The target is a DUF7696 family protein from Xanthomonas.

Target sequence: MTDDATEQQRRACEARHYLRQGYTDRASVTQLLARITQQLGVASATALHQEMRRQWECRAQWQQEQTR

Starting antibody Fv, numbered sequentially along each chain: VH: EVQLVESGPALVKPTQTLTLTCSFSGFSLSDGDYEVSWIRQPPGKALEWLALINNILGVDYITYSSSLKTRLTISKDTSKSQVVLTMTNMDPVDTATYYCARKDILLFTAPPGFDLWGRGTLVTVSS VL: QPVLTQPPSASGTPGQRVTISCSGSSSNIGRFDVSWYQQVPGTAPKLLIYGNNKRPSGVPDRFSGSKSATSASLAISGLQSEDEADYYCAARDGSSSFSRVFGGGTKLTVL

Predicted complex (target, then binder):
């Protein structure tokens, strides 16, 4: 098992975290990406955005865990 | 007004390279709100997704159909509000109507499917 | 050889309910949202259903979508002659890209 699989899980969990916090509209997502860019750079911000898109499309699978 | 318009040659000979342009107005790819895809449809047949491009934070993100990726190149010119698709080594089986379509990628609660399509441009590949 | 499988045709009479199936796999429909497109012959496709079961503004509520396991279904109730069109399901395929796969399409005939 490579670090790629572990990093993918970390990115998925991070994306779910922000989606659960309500970062789903243009203003909030834009502000989030700007902050991540400043703190961690553009590559990290684009990777987060890409993963948020992936996780949003499969949200039914993981939102049930949130809403217990 | 928000629209996309495809342009390119109506006729291409086998082995030639096809270049298609999607000209859009009423939105921008430089703001990170939208991505543009190319989708084709052979006469009387199903839709086939080809490629997409978007730009997030100044970084282009590009994906190609896995079956066609060696033949496809997609790019954008934000100053001209255009997306360009190049497809190499054209064959008669590539005869199709080619569409460009957009998708909102920043507002997650909006429809995630293709919400705006161009009218399409028919490309015939024939000797 | 579309990744998502649809019946090539369907039919119904005005006022009836018709369903169109879309079979996929765990890498697409089993994991990600399904969308549906209506294409009237000679025109570009139009988004009909997104997020498995949601309608964009302007789409009548007689169109509905559902999903179970790796299959999706489009239902059209109160069938009208204007519903005669081709219908395509679409979904994301694979976790690492934003590529879309389309079903083979279903030609709906209104008898």
């Amino acid at each position: 098992m490579t670090d790629d699989a572990t990093e993918q899980q970390r990115r998925a969990c991070e994306a779910r975290h922000y989606l659960r916090q309500g970062y789903t509209d243009r203003a909030s997502v834009t502000q989030l990406l700007a902050r991540i860019t400043q703190q961690l750079g553009v590559a990290s911000a684009t990777a987060l955005h890409q993963e948020m898109r992936r996780q949003w499309e499969c949200r039914a699978q993981w939102q049930q865990e949130q809403t217990r | 007004e928000v629209q996309l318009v495809e342009s390119g040659p109506a006729l291409v000979k086998p082995t030639q390279t096809l270049t298609l342009t999607c000209s859009f107005s009423g939105f921008s790819l430089s703001d990170g709100d939208y991505e543009v895809s190319w989708i084709r449809q052979p006469p009387g047949k199903a839709l086939e997704w080809l490629a997409l491009i978007n730009n997030i934070l100044g970084v282009d993100y590009i994906t190609y159909s896995s079956s066609l990726k060696t033949r496809l190149t997609i790019s954008k010119d934000t100053s001209k509000s255009q997306v360009v698709l190049t497809m190499t080594n054209m064959d008669p089986v590539d005869t199709a109507t080619y569409y460009c379509a957009r998708k909102d990628i920043l507002l997650f609660t909006a429809p995630p499917g293709f919400d705006l399509w161009g009218r399409g441009t028919l490309v015939t590949v024939s000797s | 050889q579309p990744v998502l499988t649809q019946p090539p045709s369907a039919s119904g009479t005005p006022g009836q309910r018709v369903t169109i199936s879309c079979s996929g796999s765990s890498s697409n429909i089993g994991r990600f949202d399904v969308s549906w497109y209506q294409q009237v012959p000679g025109t570009a496709p139009k988004l009909l259903i997104y997020g498995n079961n949601k309608r964009p503004s302007g789409v009548p509520d007689r169109f509905s979508g559902s999903k179970s396991a790796t299959s999706a279904s489009l239902a059209i109730s109160g069938l009208q002659s204007e519903d005669e069109a081709d219908y395509y399901c679409a979904a994301r395929d694979g976790s690492s890209s934003f590529s879309r796969v389309f079903g083979g399409g279903t030609k709906l005939t209104v008898l």

All structures and binding effects described here are computational predictions, with no experimental measurement behind them.

The first variant combines heavy-chain L107T with light-chain R31S/F32Y. Leu107 rests against target Asp25, Arg31 grazes target Glu57, Cys58 and Gln61, and Phe32 lies over target Glu57 and Cys58. The variant's predicted binding outperforms the starting design, making it the baseline. Thr107 also reaches target Arg26, Ser31 and Tyr32 keep their predecessors' contacts, and light-chain Arg92 gains a salt bridge to target Glu57. A small polar residue may suit the charged surroundings of position 107, although no mutation is tested alone.

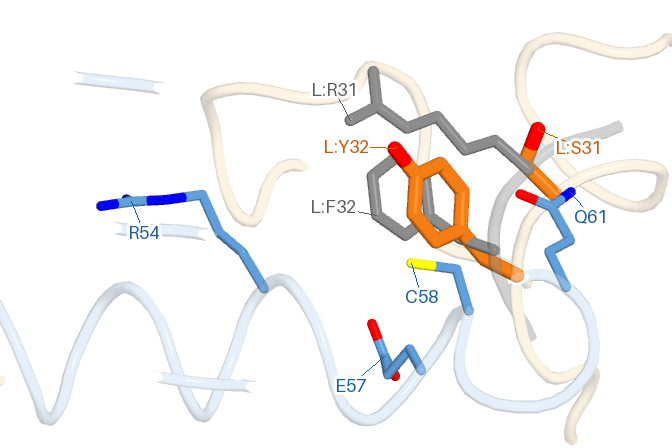
Light-chain R31S/F32Y beside target Arg54, Glu57, Cys58 and Gln61, with old side chains gray, new ones orange and target residues blue. Dashes in these pictures mark polar contacts in a single prediction; the text goes by what most predictions agree on, which may be fewer bonds.

Heavy-chain I56L/I105D is paired with light-chain S31H. Ile56 contacts target Thr46, His49 and Gln50, Ile105 lies against target Arg53 with a backbone hydrogen bond to His49, and Ser31 is peripheral. This variant is predicted to be a far worse binder than the baseline. Leu56 trades target Gln50 for Leu33, and His31 meets target Cys58 and Gln61. Asp105 forms a salt bridge with target Arg53 while heavy-chain Glu35 loses its own, suggesting that the new acid merely displaces an existing partner.

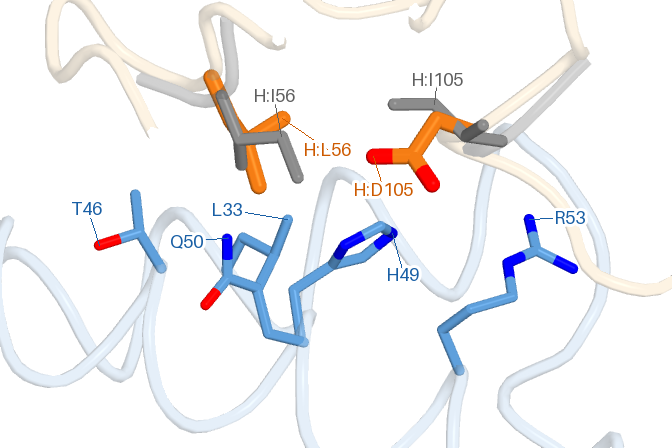
Heavy-chain I56L/I105D with target Leu33, Thr46, His49, Gln50 and Arg53.

Heavy-chain T107R accompanies light-chain D33H/R92Q. Thr107 touches target Asp25 and Arg26, while Asp33 and Arg92 form salt bridges with target Arg59 and Glu57, respectively. Modelled binding is worse than that of the baseline. Arg107 sits near the like-charged target Arg26, His33 offers target Arg59 a hydrogen bond instead of a salt bridge, and Gln92 makes little contact. Poorer charge matching is a plausible cause.

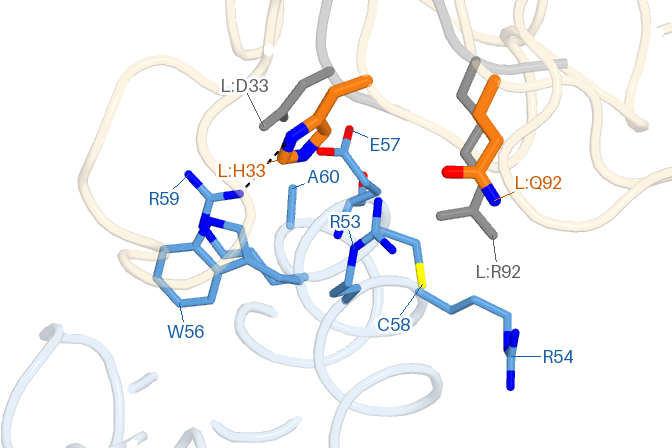
Light-chain D33H/R92Q near target Arg54, Glu57 and Arg59.

Heavy-chain D104I/F108L alters CDR-H3, where Asp104 pairs with target Arg26 and Phe108 nestles among target Leu19, Thr24, Val29, Met52, Arg53 and Trp56. The antibody is predicted to hold the target about as tightly as the baseline does, and the mutations are not retained. Ile104 has no stable contact, whereas Leu108 keeps the backbone hydrogen bonds to target Thr24 and Trp56 and all the packing except that with Leu19. The salt bridge thus appears dispensable, and the pocket seems to accept a smaller hydrophobic residue.

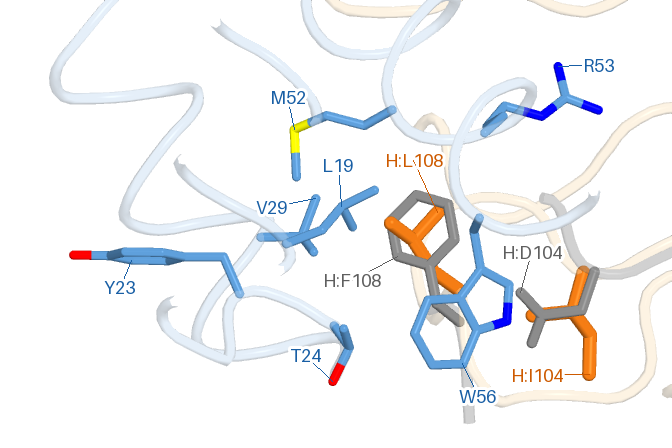
Heavy-chain D104I/F108L with target Leu19, Thr24, Val29, Met52, Arg53 and Trp56.

Heavy-chain L106R/F108W changes the same pocket residue along with Leu106, which lies against target Arg26 and Val29. According to the model, the pair probably impairs recognition severely. No reliable binding arrangement emerges, so new contacts cannot be assigned. Arginine may be repelled by target Arg26, and tryptophan may be too large for the pocket.

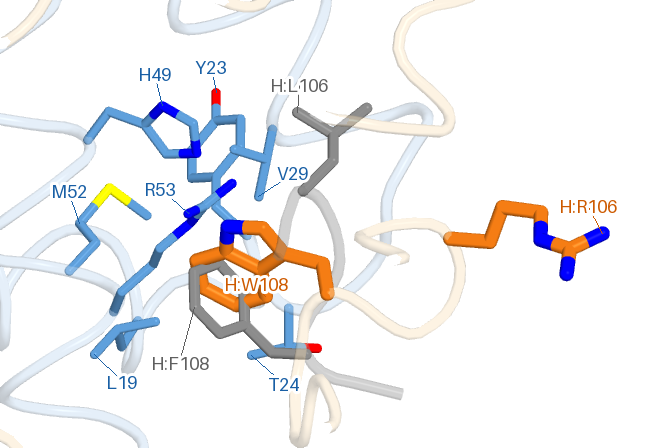
Heavy-chain L106R/F108W with target Thr24, Val29, His49, Met52 and Arg53.

Heavy-chain Y61R is combined with light-chain D33N. Tyr61 only brushes target Gln50, while Asp33 has its salt bridge to target Arg59 and a backbone hydrogen bond to Glu57. One would expect this variant to bind much more weakly than the baseline. Arg61 remains marginal, and Asn33 keeps the backbone bond but loses the salt bridge. Heavy-chain Glu35 also parts from target Arg53, so lost charge pairing on both chains may be responsible.

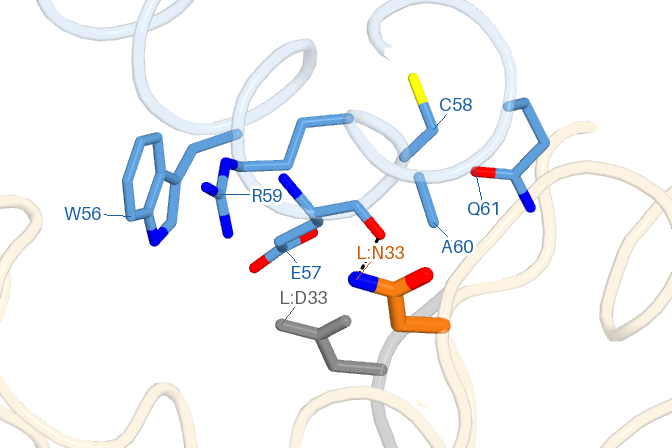
Light-chain D33N beside target Trp56, Glu57, Cys58 and Arg59.

Heavy-chain F108L and light-chain D33N/F98Y replace the pocket phenylalanine, the partner of target Arg59, and Phe98, which spans target Gln50, Arg53 and Arg54. Predicted binding falls far below the baseline, and the model cannot place the antibody with confidence. Because F108L was tolerated earlier, suspicion falls on the light-chain mutations, particularly the recurring D33N.

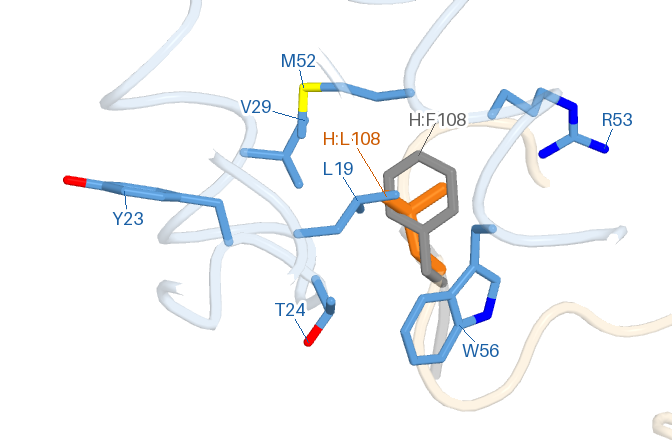
Heavy-chain F108L amid target Leu19, Thr24, Val29, Met52 and Trp56.

Heavy-chain I105E with light-chain F98W changes two residues that lie against target Arg53. The variant is computed to be a worse binder than the baseline. Like aspartate before it, Glu105 pairs with target Arg53 as heavy-chain Glu35 lets go, which again suggests competition. Trp98 contacts only target Arg54, so the larger ring may also fit less well.

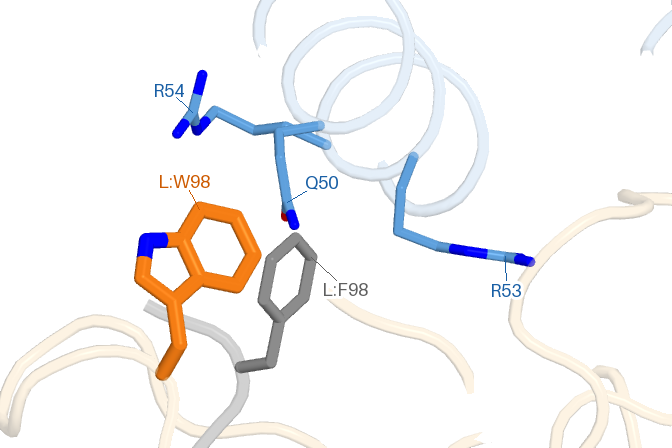
Light-chain F98W with target Gln50, Arg53 and Arg54.

Heavy-chain I105Y/L106K/F108W replaces the CDR-H3 hydrophobic residues that meet target Arg53, the Arg26 and Val29 patch, and the pocket, respectively. Predicted binding is far worse than that of the baseline, and the complex is again too uncertain to interpret. The variant shares a cation at 106 and tryptophan at 108 with L106R/F108W, so either feature could be at fault, as could Tyr105.

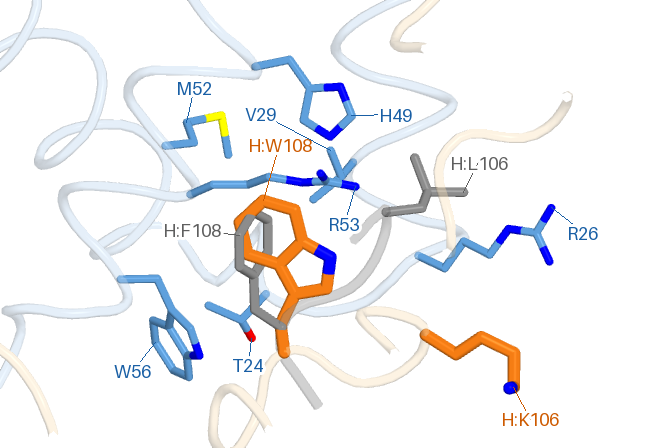
Heavy-chain L106K/F108W with target Arg26, Val29, Met52, Arg53 and Trp56.

Heavy-chain D33G removes a CDR-H1 side chain that forms a salt bridge with target Arg26. The antibody is predicted to grip the target more tightly, and this variant becomes the baseline. Gly33 hardly meets the target, but heavy-chain Ile105 gains packing with target His49, and heavy-chain Thr109 gains a backbone hydrogen bond to target Thr24 and contact with Trp56. Other contacts are lost, including those of heavy-chain Thr107. The benefit is presumably indirect, with glycine letting the neighbouring loops settle differently.

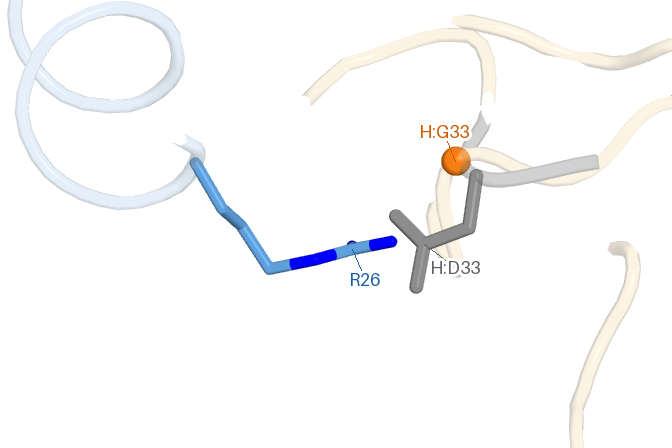
Heavy-chain D33G beside target Arg26.

In heavy-chain Y34S/I105L, the original Tyr34 skims target Arg26 and Ile105 rests against target His49 and Arg53. The model suggests that the pair greatly impairs recognition. Ser34 has no lasting contact and Leu105 keeps the isoleucine's partners, so these contacts do not explain so large an effect. Tyr34 may support loop structure, or the branching of Ile105 may matter.

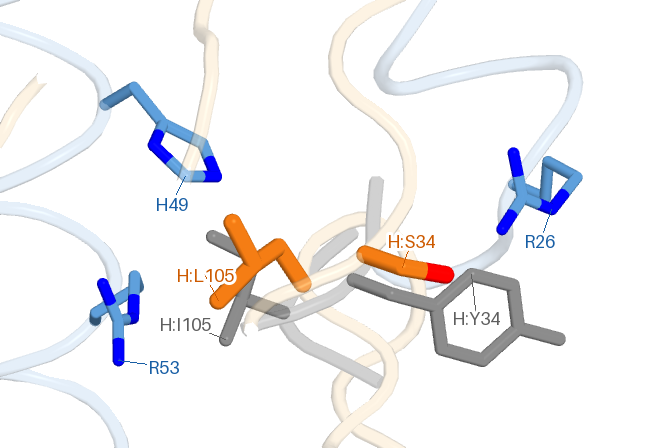
Heavy-chain Y34S/I105L with target Arg26, His49 and Arg53.

Heavy-chain I56L/P112G alters Ile56, now touching only target His49, and Pro112, a CDR-H3 residue with no steady target contact. One would expect tighter binding than with the baseline, and both mutations are carried forward. Leu56 still meets target His49, and Gly112 stays off the interface. Elsewhere, heavy-chain Thr107 regains target Asp25 and hydrogen-bonds to Arg26, and the light-chain Ser96 backbone bonds to target Arg54. A more flexible CDR-H3 might permit this adjustment, but the two mutations are not separated.

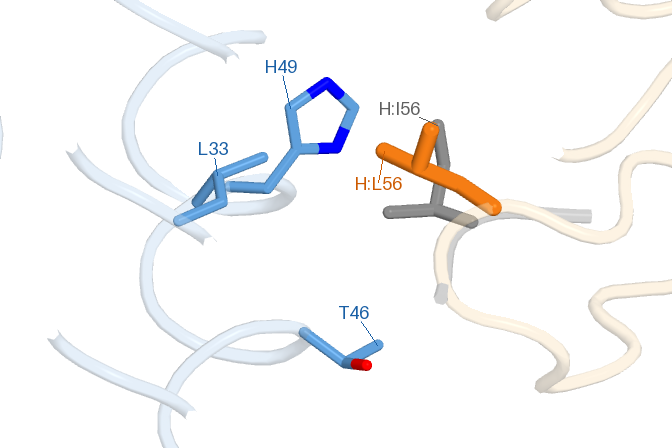
Heavy-chain I56L near target Leu33, Thr46 and His49.

Heavy-chain N54Y/L56S/I105T changes Asn54, at the fringe of target Arg53, together with Leu56 and Ile105, which both lean on target His49. Its modelled binding underperforms the baseline. Tyr54 lies against target Arg53 and Ser56 hydrogen-bonds to target His49, but Thr105 no longer packs against that histidine, and heavy-chain Thr107 loses its contacts. Nonpolar cover of the histidine may be worth more than a hydrogen bond.

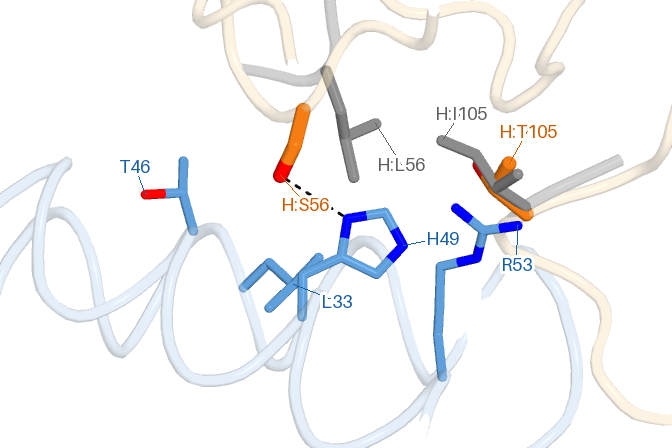
Heavy-chain L56S/I105T with target Thr46, His49 and Arg53.

Heavy-chain L57F is joined by light-chain D33S. Leu57 sits on a hydrophobic patch of target Leu33, Val42 and Ala45, and Asp33 engages target Glu57 and Arg59. The variant is predicted to be a much worse binder than the baseline. Phe57 extends to target Thr46 and His49, but Ser33 loses both the salt bridge and the backbone hydrogen bond, and heavy-chain Glu35 separates from target Arg53. These polar losses probably outweigh any added packing.

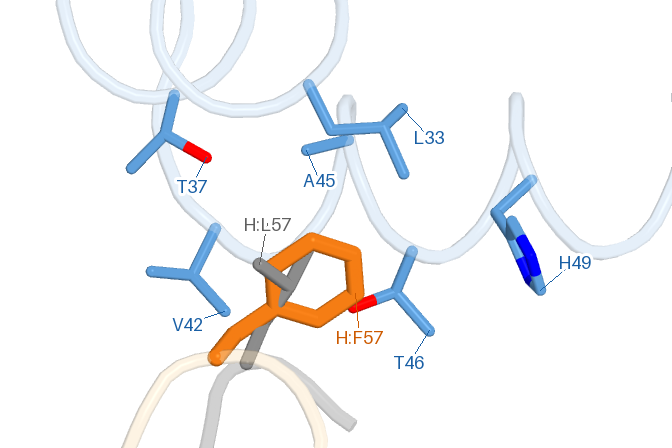
Heavy-chain L57F against target Leu33, Val42, Ala45, Thr46 and His49.

Heavy-chain L57D alone replaces the leucine on that patch of target Leu33, Val42 and Ala45. Computed binding is worse than that of the baseline. Asp57 keeps target Val42 and hydrogen-bonds to Thr46, but leaves Leu33 and Ala45. The new bond likely cannot repay the cost of putting a charge against a nonpolar surface.

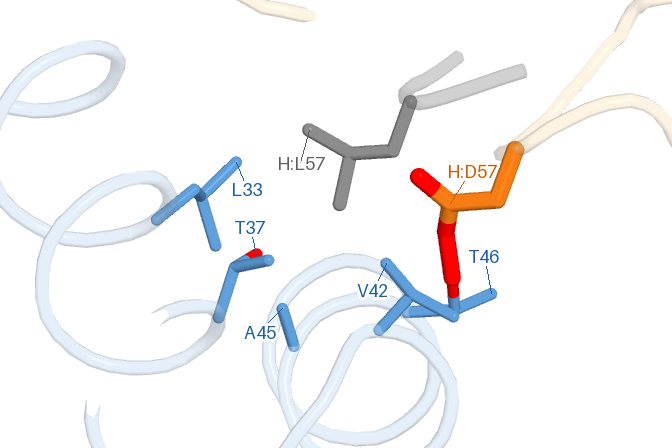
Heavy-chain L57D with target Leu33, Val42, Ala45 and Thr46.

Heavy-chain L56F/T107D replaces Leu56, against target His49, and Thr107, which touches target Asp25 and hydrogen-bonds to Arg26. The antibody is predicted to hold on about as tightly as the baseline, which stays in place. Phe56 adds contact with target Leu33, while Asp107 keeps both neighbours but loses the hydrogen bond. Either both positions are tolerant or a gain offsets a loss.

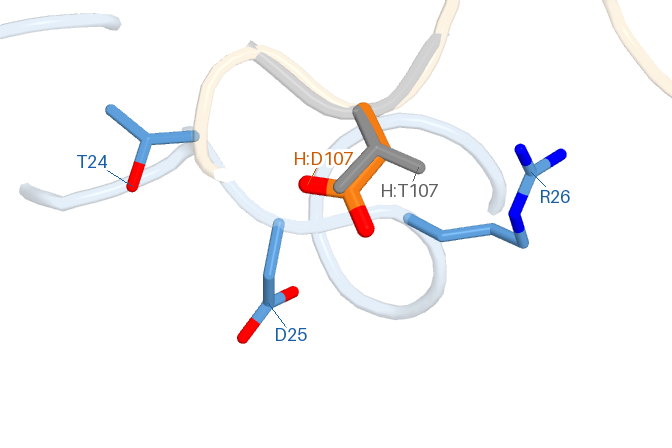
Heavy-chain T107D beside target Thr24, Asp25 and Arg26.

Light-chain S31P changes a residue that only grazes target Glu57, Cys58 and Gln61. According to the model, it probably leaves recognition intact, and it is not adopted. Pro31 rests against target Gln61, and around target Arg54 a contact from light-chain Ser97 replaces the hydrogen bond from light-chain Ser96. The position is probably too peripheral for this change to matter much.

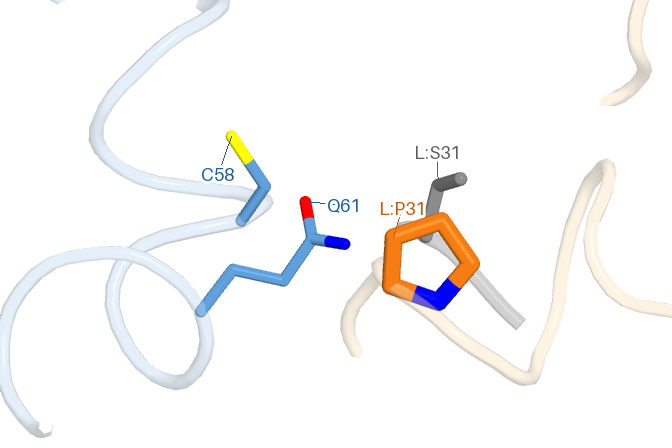
Light-chain S31P near target Cys58 and Gln61.

The best design overall carries heavy-chain D33G/I56L/L107T/P112G and light-chain R31S/F32Y. It is predicted to bind far better than the starting antibody, with a confidently modelled interface.

Final sequence: VH: EVQLVESGPALVKPTQTLTLTCSFSGFSLSDGGYEVSWIRQPPGKALEWLALINNLLGVDYITYSSSLKTRLTISKDTSKSQVVLTMTNMDPVDTATYYCARKDILTFTAPGGFDLWGRGTLVTVSS VL: QPVLTQPPSASGTPGQRVTISCSGSSSNIGSYDVSWYQQVPGTAPKLLIYGNNKRPSGVPDRFSGSKSATSASLAISGLQSEDEADYYCAARDGSSSFSRVFGGGTKLTVL

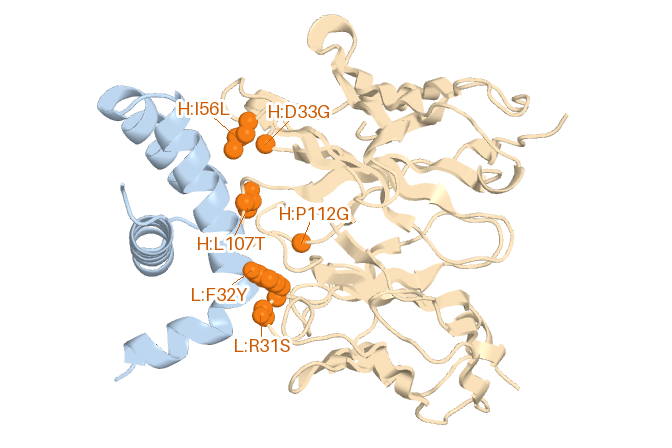
The final complex, with the target pale blue, the antibody pale orange and side chains that differ from the start shown as orange spheres.

For this target, the predictions favor a hydrophobic heavy-chain core: Phe108, or possibly leucine, in the pocket lined by target Val29, Met52 and Trp56, Leu106 against target Arg26 and Val29, and Ile105 against target His49 and Arg53. They also favor nonpolar side chains at heavy-chain 56 and 57, covering target His49 and the patch of Leu33, Val42 and Ala45. Around this core, heavy-chain Glu35 pairs with target Arg53, light-chain Asp33 with target Arg59, and light-chain Arg100 with target Glu57, while light-chain Phe98 spans target Gln50, Arg53 and Arg54. Salt bridges to target Arg26 appear optional, and glycine is preferred to aspartate at heavy-chain 33.

The predictions disfavor aspartate at heavy-chain 57, acids at heavy-chain 105, cations at heavy-chain 106 or 107, tryptophan at heavy-chain 108, and loss of light-chain Asp33. Only the first of these is tested alone, so the others remain inferences from combined mutations.